Nanobody replacements against a bacterial Ig-like domain

A methionine on one strand of the target, a bacterial Ig-like domain-containing protein, lay against several of the starting nanobody's side chains. Nothing here was made or assayed, and all structures and binding outcomes are predictions.

Target sequence: MAEILSLDINPTSGKQGDMVTAVVKATPDTKSVYGRIPEYGYMLQFRKEGDVFKLSMQIPYGAPPGVYMVSVYAVDNEGNRGEEKRFNFQVL

Starting nanobody: QVQLAETGGGLVQPGGARTLSCAASESILSIDYIGWYRQAPGKPRELVAEISSRGKTSYGDSLKGRFTISRDNAANTVNLQMNNLAPEDTALYYCNALIKGGIIFEPYWGQGTQVTVSS

A model of the two together, with the target as the first chain:
Amino acid sequence: MAEILSLDINPTSGKQGDMVTAVVKATPDTKSVYGRIPEYGYMLQFRKEGDVFKLSMQIPYGAPPGVYMVSVYAVDNEGNRGEEKRFNFQVL
Amino acid sequence: QVQLAETGGGLVQPGGARTLSCAASESILSIDYIGWYRQAPGKPRELVAEISSRGKTSYGDSLKGRFTISRDNAANTVNLQMNNLAPEDTALYYCNALIKGGIIFEPYWGQGTQVTVSS
């Protein structure tokens, strides 16, 4: 089963327009890694880069200040999801 | 822009059942993910259930198999069967569609349909 092994987010807070980079290491059977912001319905696809999965994006200019719960999970070639890893991201 | 319309909400007795339906303006087979969220008073909106264009289903952590999502390709609807309803299921239920635009899947929302489980 695909699982998240490590999750590194830098930075963990920022203003609208700031860049955020997330780096995920996952089990070898992982096809894809996704992030979710369930309160708002967004889904984000990480890009596989060598042995890791990365996502770089700007904090949207329309995002209100506040704390956002972000959920990350791995998916295998058969579409099975691993356990979610959750963290809070703060928009200042 | 995909348009979504929810039906099936209303007042329900505890222990009761209800089916919500979401009609989409575009083929549900062309939408990457379509499903249901809910928002109870004073709480954040949360995922209830979703189904991918390939038919894979996922459920929110707290639902414990009481809810079932399905799609009707002929009617172009996505349906949520809710069983054994309790007061904590009282919420505004939203249909949601995710359409990939690069690395971001953009959410599109219906107006919501209220489900109220009487106390």

Numbering is sequential along each chain, with no antibody scheme. That methionine was the target's M43. The binder's CDR3 ran alongside it, CDR2 faced the target's R36 and E78–R81 loop, and framework residues met the target's P38–Y40 helix. Each round made replacements in the baseline, the best binder design so far.

Round 1. S58Y replaced a CDR2 serine that grazed target R81, and K100R a CDR3 lysine hydrogen-bonded to target Q45. The predicted outcome for target engagement was a large improvement, and both entered the baseline. Y58 lay against R81 and hydrogen-bonded to the target's G79 backbone, while R100 kept the Q45 bond. The tyrosine's reach offered a plausible explanation, though its effect was not isolated.

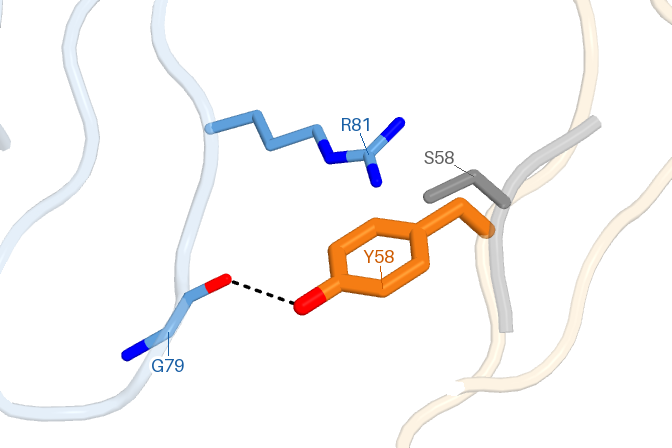
S58Y near target G79 and R81, with the old side chain gray, the new one orange and target residues blue. Throughout, dashed lines are the polar contacts of just the one model drawn; a bond that most other predictions lack is treated as absent in the text.

Round 2. E50I replaced a CDR2 glutamate salt-bridged to target R36 and R81, and E106D shortened a CDR3 residue that skimmed target Y42. Versus the baseline, the variant was predicted to be a much weaker binder. It could not be reliably placed on the target. Isoleucine cannot balance arginine's charge, making position 50 the likelier culprit.

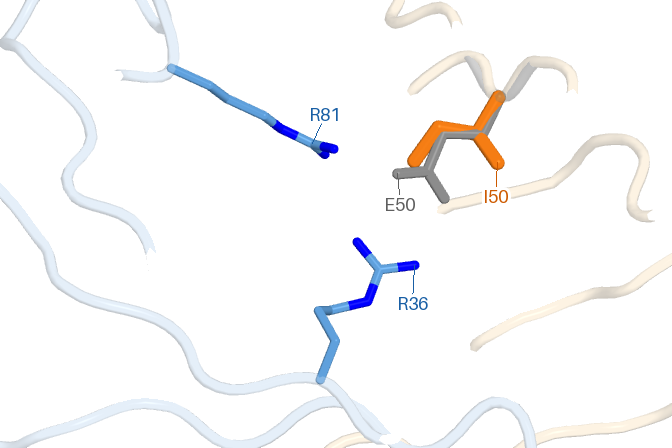
E50I laid onto the earlier design's pose, with target R36 and R81.

Round 3. I103M and F105T altered CDR3 residues whose backbones hydrogen-bonded to target Q45 and M43, respectively; F105 also rested against target Y34 and M43. The pair produced looser computed binding. The backbone bonds survived and M103 reached target L55, but T105 lost the ring's packing, and binder R100 switched from Q45 to Y34 and M43. Threonine was probably too small to cover this surface.

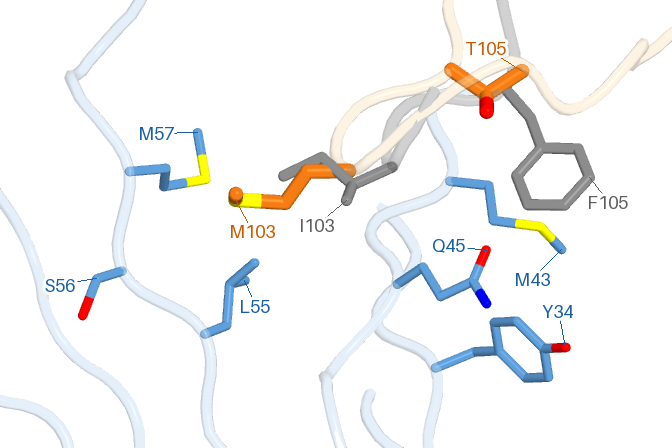
I103M and F105T with target Y34, M43, Q45, L55, S56 and M57.

Round 4. Y33L replaced a CDR1 tyrosine touching target M43, and I104F an isoleucine against target Y42 and L44. The prediction was an improvement, and both were carried forward. L33 still touched M43, F104 exchanged Y42 for target M57, and binder F105 gained contact with L44. Better hydrophobic fit was a reasonable inference, though either replacement could have supplied it.

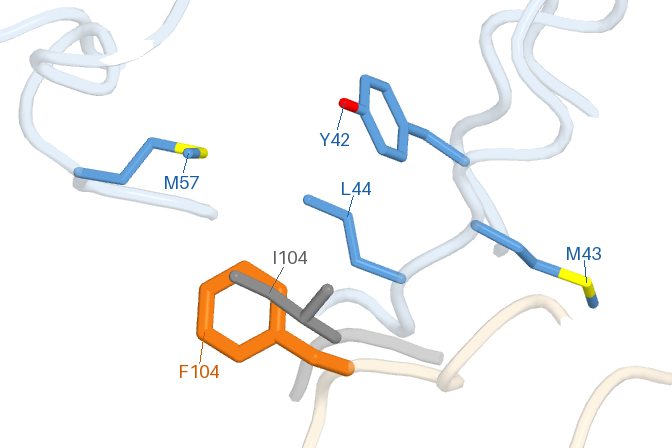
I104F with target Y42, M43, L44 and M57.

Round 5. E50Q removed the charge paired with target R36 and R81, while Y58S removed the ring contacting target G79 and R81. The modelled outcome for engagement was a large loss. No dependable binding arrangement emerged. Glutamine is close to glutamate in shape but cannot form salt bridges, and serine has little reach, so CDR2 probably lost its hold on the arginines.

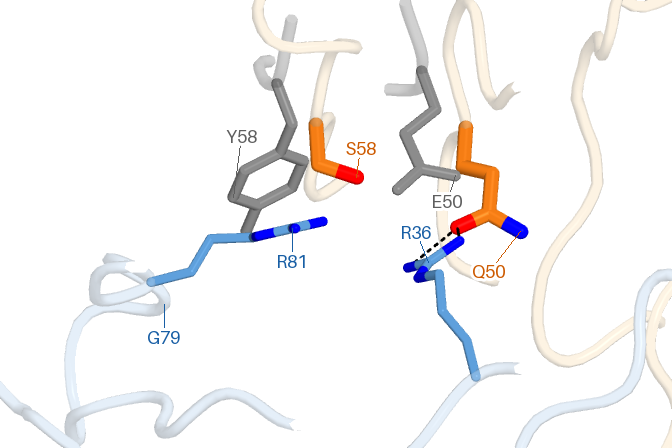
E50Q and Y58S with target R36, G79 and R81.

Round 6. F104I replaced the ring against target L44 and M57, and F105Y added a hydroxyl to the ring against target Y34, M43 and L44. This variant was expected to bind more weakly than the baseline. Y105 gained a hydrogen bond to target Q45 but left L44, and I104 traded M57 for target Y42. The added bond apparently did not compensate for the altered packing.

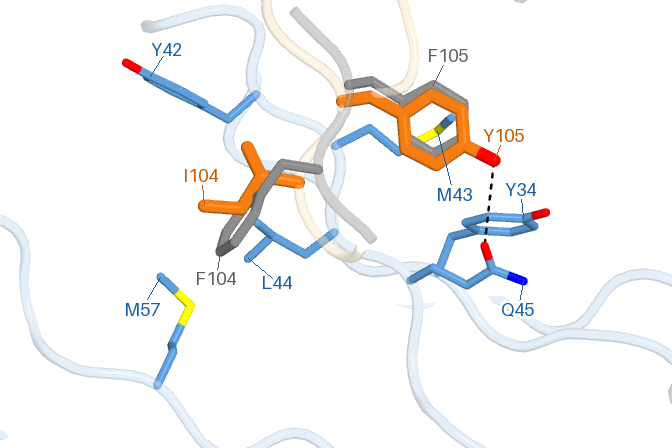
F105Y and F104I with target Y34, Y42, M43, L44, Q45 and M57.

Round 7. L33M, R100K and F104Q changed residues contacting target M43, Q45 and the L44/M57 pair, respectively. Together they gave looser predicted binding. K100 preserved the Q45 bond, but M33 left M43 and only brushed target R81. Q104 kept L44 alone, and binder F105 lost L44. Reduced hydrophobic coverage, including a polar amide in place of a ring, was the likely cost.

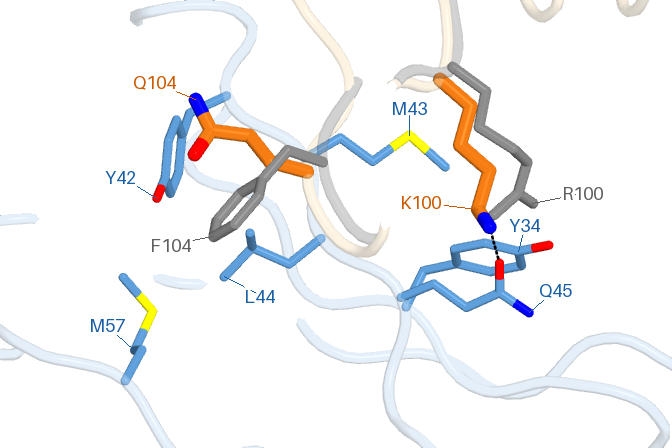
F104Q and R100K with target Y34, Y42, M43, L44, Q45 and M57.

Round 8. R54G, K56N and Y58Q all fell in CDR2. R54 had skimmed target N77–G79, K56 had hydrogen-bonded to target N80, and Y58 had engaged target G79 and R81. The computed result was a large setback. G54 made no lasting contact, while N56 touched G79 and Q58 touched R81 without either former hydrogen bond. The shorter side chains seemed unable to secure this loop.

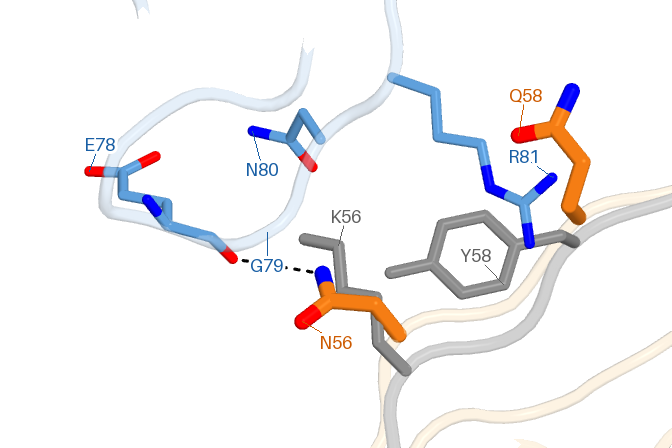
K56N and Y58Q with target E78, G79, N80 and R81.

Round 9. Y58D replaced the tyrosine at target G79 and R81, and R100T the arginine bonded to target Q45. The predicted effect on engagement was a heavy loss. The model found no trustworthy placement. Both replacements shortened hydrogen-bond donors, which may have loosened CDR2 and CDR3 together.

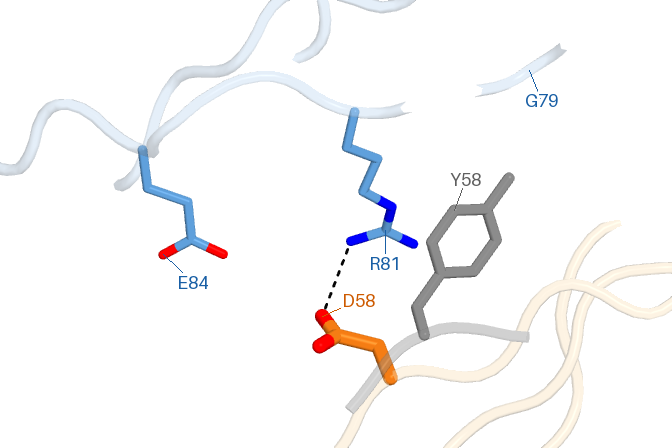
Y58D with target G79, R81 and E84.

Round 10. L98G removed a CDR3 side chain resting on target M43, and F104I replaced the ring at target L44 and M57. Against the baseline, the variant was modelled as a far weaker binder. G98 had no persistent contact, and I104 shifted as in round 6. The steeper decline here suggested that leucine's cover of M43 mattered, although glycine could also have made the backbone too flexible.

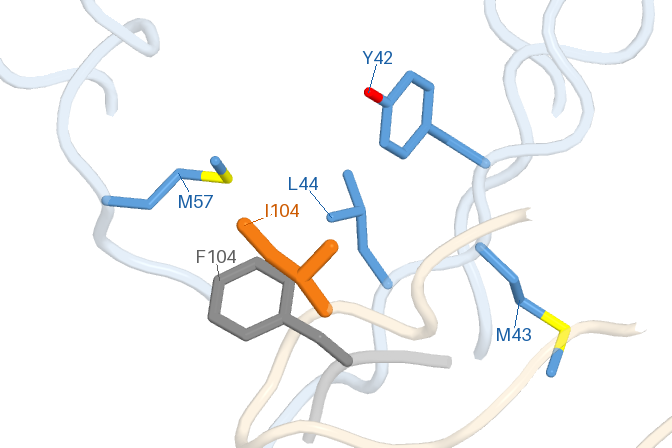
F104I with target Y42, M43, L44 and M57.

Round 11. K56V and Y58M replaced the hydrogen-bond partners of target N80 and G79, while L98F enlarged the residue against target M43. The combination produced much looser predicted binding. Its position on the target was uncertain. Neither valine nor methionine has a side-chain donor, and phenylalanine may have crowded M43, but these causes could not be separated.

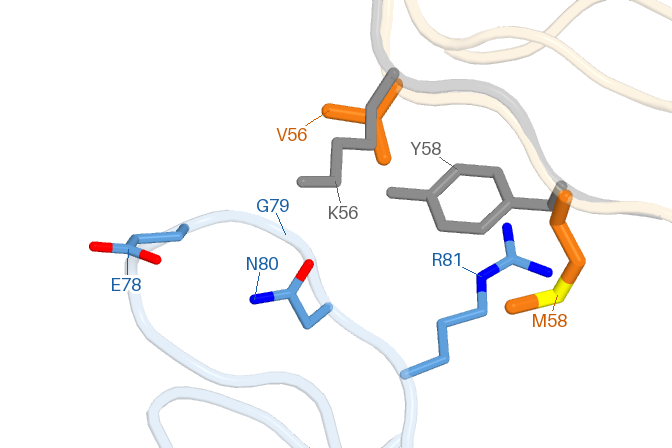
Y58M and K56V laid onto the earlier design's pose, with target E78, G79, N80 and R81.

Round 12. L33Y changed a contact with target M43, Y58S the ring at target G79 and R81, and I103G a residue backbone-bonded to target Q45. In summary, the prediction was a major setback. Y33 retained M43, and S58 hydrogen-bonded to R81 but lost G79. G103 disengaged, and binder R45 lost its bond to the target's E39 backbone. Glycine's flexibility plausibly loosened the strand pairing, on top of the loss of the ring at 58.

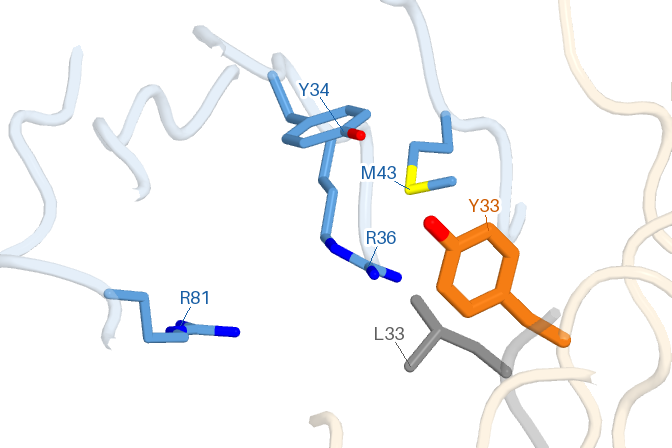
L33Y with target Y34, R36, M43 and R81.

Round 13. R54K replaced an arginine grazing target N77–G79, G101R a CDR3 glycine without stable contact, and I103L the residue backbone-bonded to target Q45. The computed outcome for engagement was an improvement, and all three joined the baseline. L103 kept that bond and added packing against target Q45 and R47, while K54 and R101 made no lasting contact. Leucine's shape may have fitted better, but it was not tested alone. Binder F104 lost target M57 and binder F105 lost target L44, so those contacts appeared dispensable.

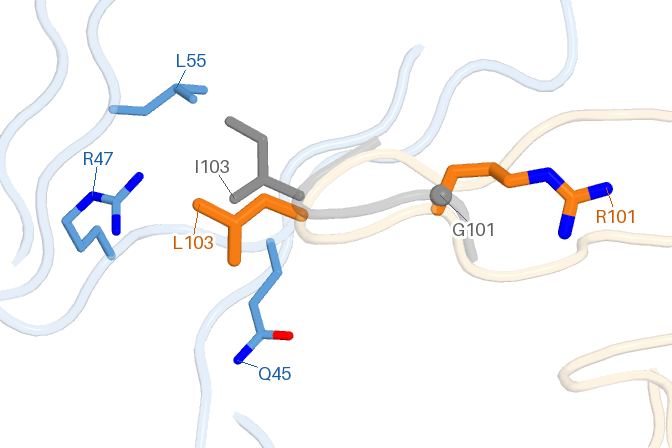
I103L and G101R with target Q45, R47 and L55.

Round 14. R100D reversed the charge of the residue bonded to target Q45, and P107T replaced a CDR3 proline against target G41. The variant was predicted to bind far more weakly than the baseline. No reliable complex was obtained. Aspartate lacks the long donor arm of lysine or arginine, and removing proline may have relaxed the loop's shape.

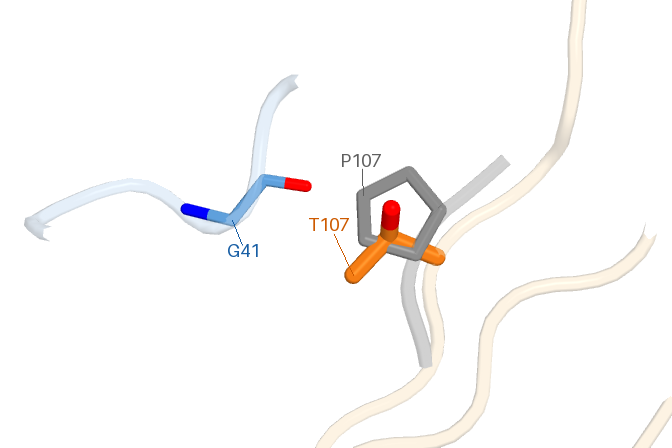
P107T laid onto the earlier design's pose, with target G41.

Round 15. K56R replaced the lysine bonded to target N80, and Y58D the tyrosine at target G79 and R81. These produced much looser modelled binding. Yet R56 hydrogen-bonded to N80 and the G79 backbone, and D58 formed a salt bridge with R81. The contacts did not explain the decline, though it matched the other rounds that removed Y58.

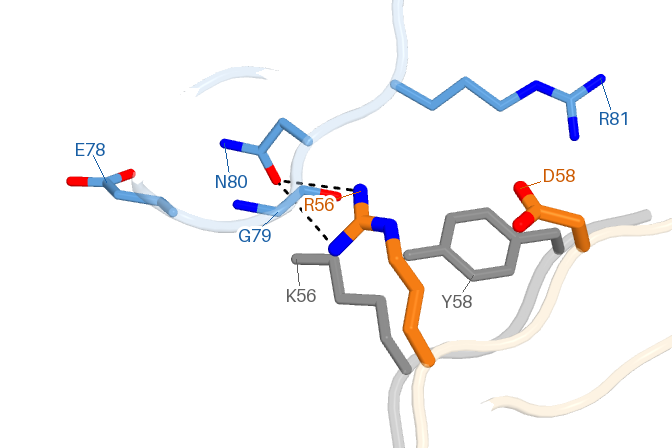
K56R and Y58D with target E78, G79, N80 and R81.

Round 16. L98F and F105Y enlarged residues flanking target M43, with F105 also touching target Y34. The predicted result was a severe setback. The binder had no credible placement. Because Y105 had allowed a defined complex in round 6, and F98 had accompanied the same uncertainty in round 11, crowding at 98 seemed the likelier cause.

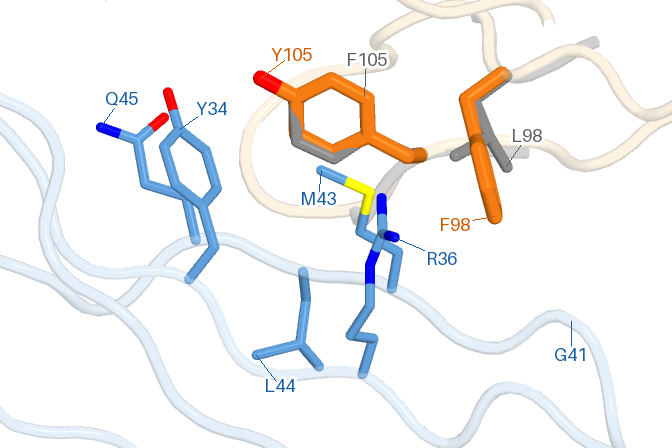
F105Y and L98F with target Y34, R36, G41, M43, L44 and Q45.

Round 17. Y58V removed the ring at target G79 and R81, and F105S the ring at target Y34 and M43. The expected outcome for engagement was a large loss. The modelling settled on no dependable arrangement. Such small side chains probably left both patches uncovered.

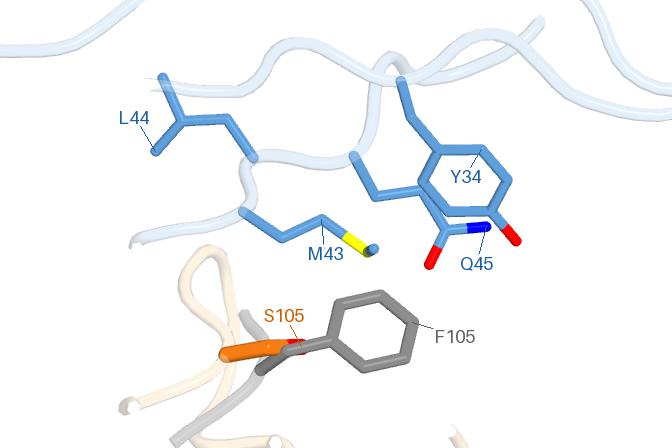
F105S with target Y34, M43, L44 and Q45.

Round 18. L33A trimmed the leucine against target M43, and K56H replaced the lysine bonded to target N80. Versus the baseline, this was predicted to be the weaker binder. A33 lost steady contact, while H56 left N80, touched target G79 and bonded to the target's E78 backbone. Binder Y37 and R45 also lost packing against target P38 and E39, respectively, suggesting a small shift of the whole nanobody.

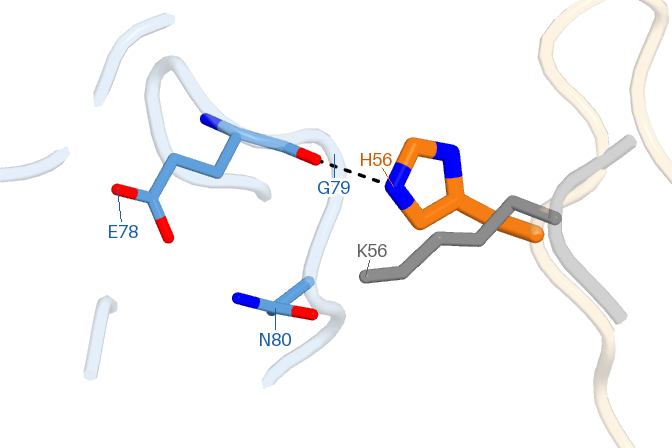
K56H with target E78, G79 and N80.

The best design was the baseline from round 13, carrying Y33L, R54K, S58Y, K100R, G101R, I103L and I104F. It was predicted to bind far better than the start, with a confidently modelled interface.

Final nanobody: QVQLAETGGGLVQPGGARTLSCAASESILSIDLIGWYRQAPGKPRELVAEISSKGKTYYGDSLKGRFTISRDNAANTVNLQMNNLAPEDTALYYCNALIRRGLFFEPYWGQGTQVTVSS

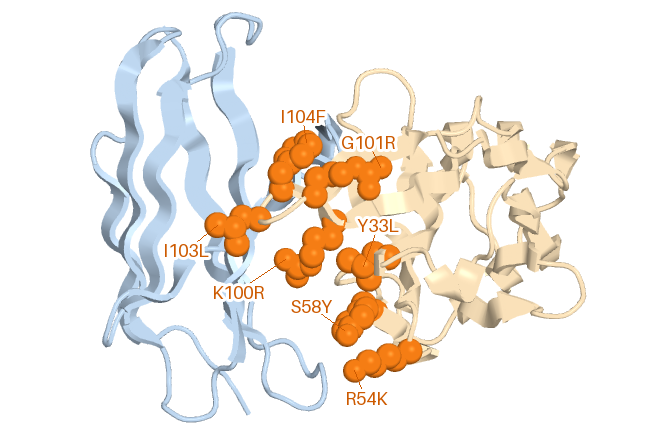
The final complex, with the target pale blue, the binder pale orange and side chains differing from the start as orange spheres.

The predictions favored a hydrophobic cover over target M43, built from binder L33, L98 and F105, with the last also meeting target Y34. Beside it, they favored backbone pairing from binder 103 and 105 to target Q45 and M43, leucine at 103, phenylalanine at 104 against target L44, and a long donor at 100 for Q45.

On the polar side, they favored binder E50 between target R36 and R81, K56 reaching target N80, and Y58 combining a ring against R81 with a hydrogen bond to target G79. The final model also placed binder Y37, P44 and R45 against the target's helix, binder P107 and W109 at target G41, and binder D61 in a salt bridge with target R86; of these binder residues, only P107 was varied.

The predictions disfavored removing the charge at binder 50, replacing Y58, putting glycine or phenylalanine at 98, glycine at 103, or short side chains at 100 and 105. Extra polar contacts did not reliably compensate for a lost ring. Since every round combined replacements, each single-position preference remained an inference.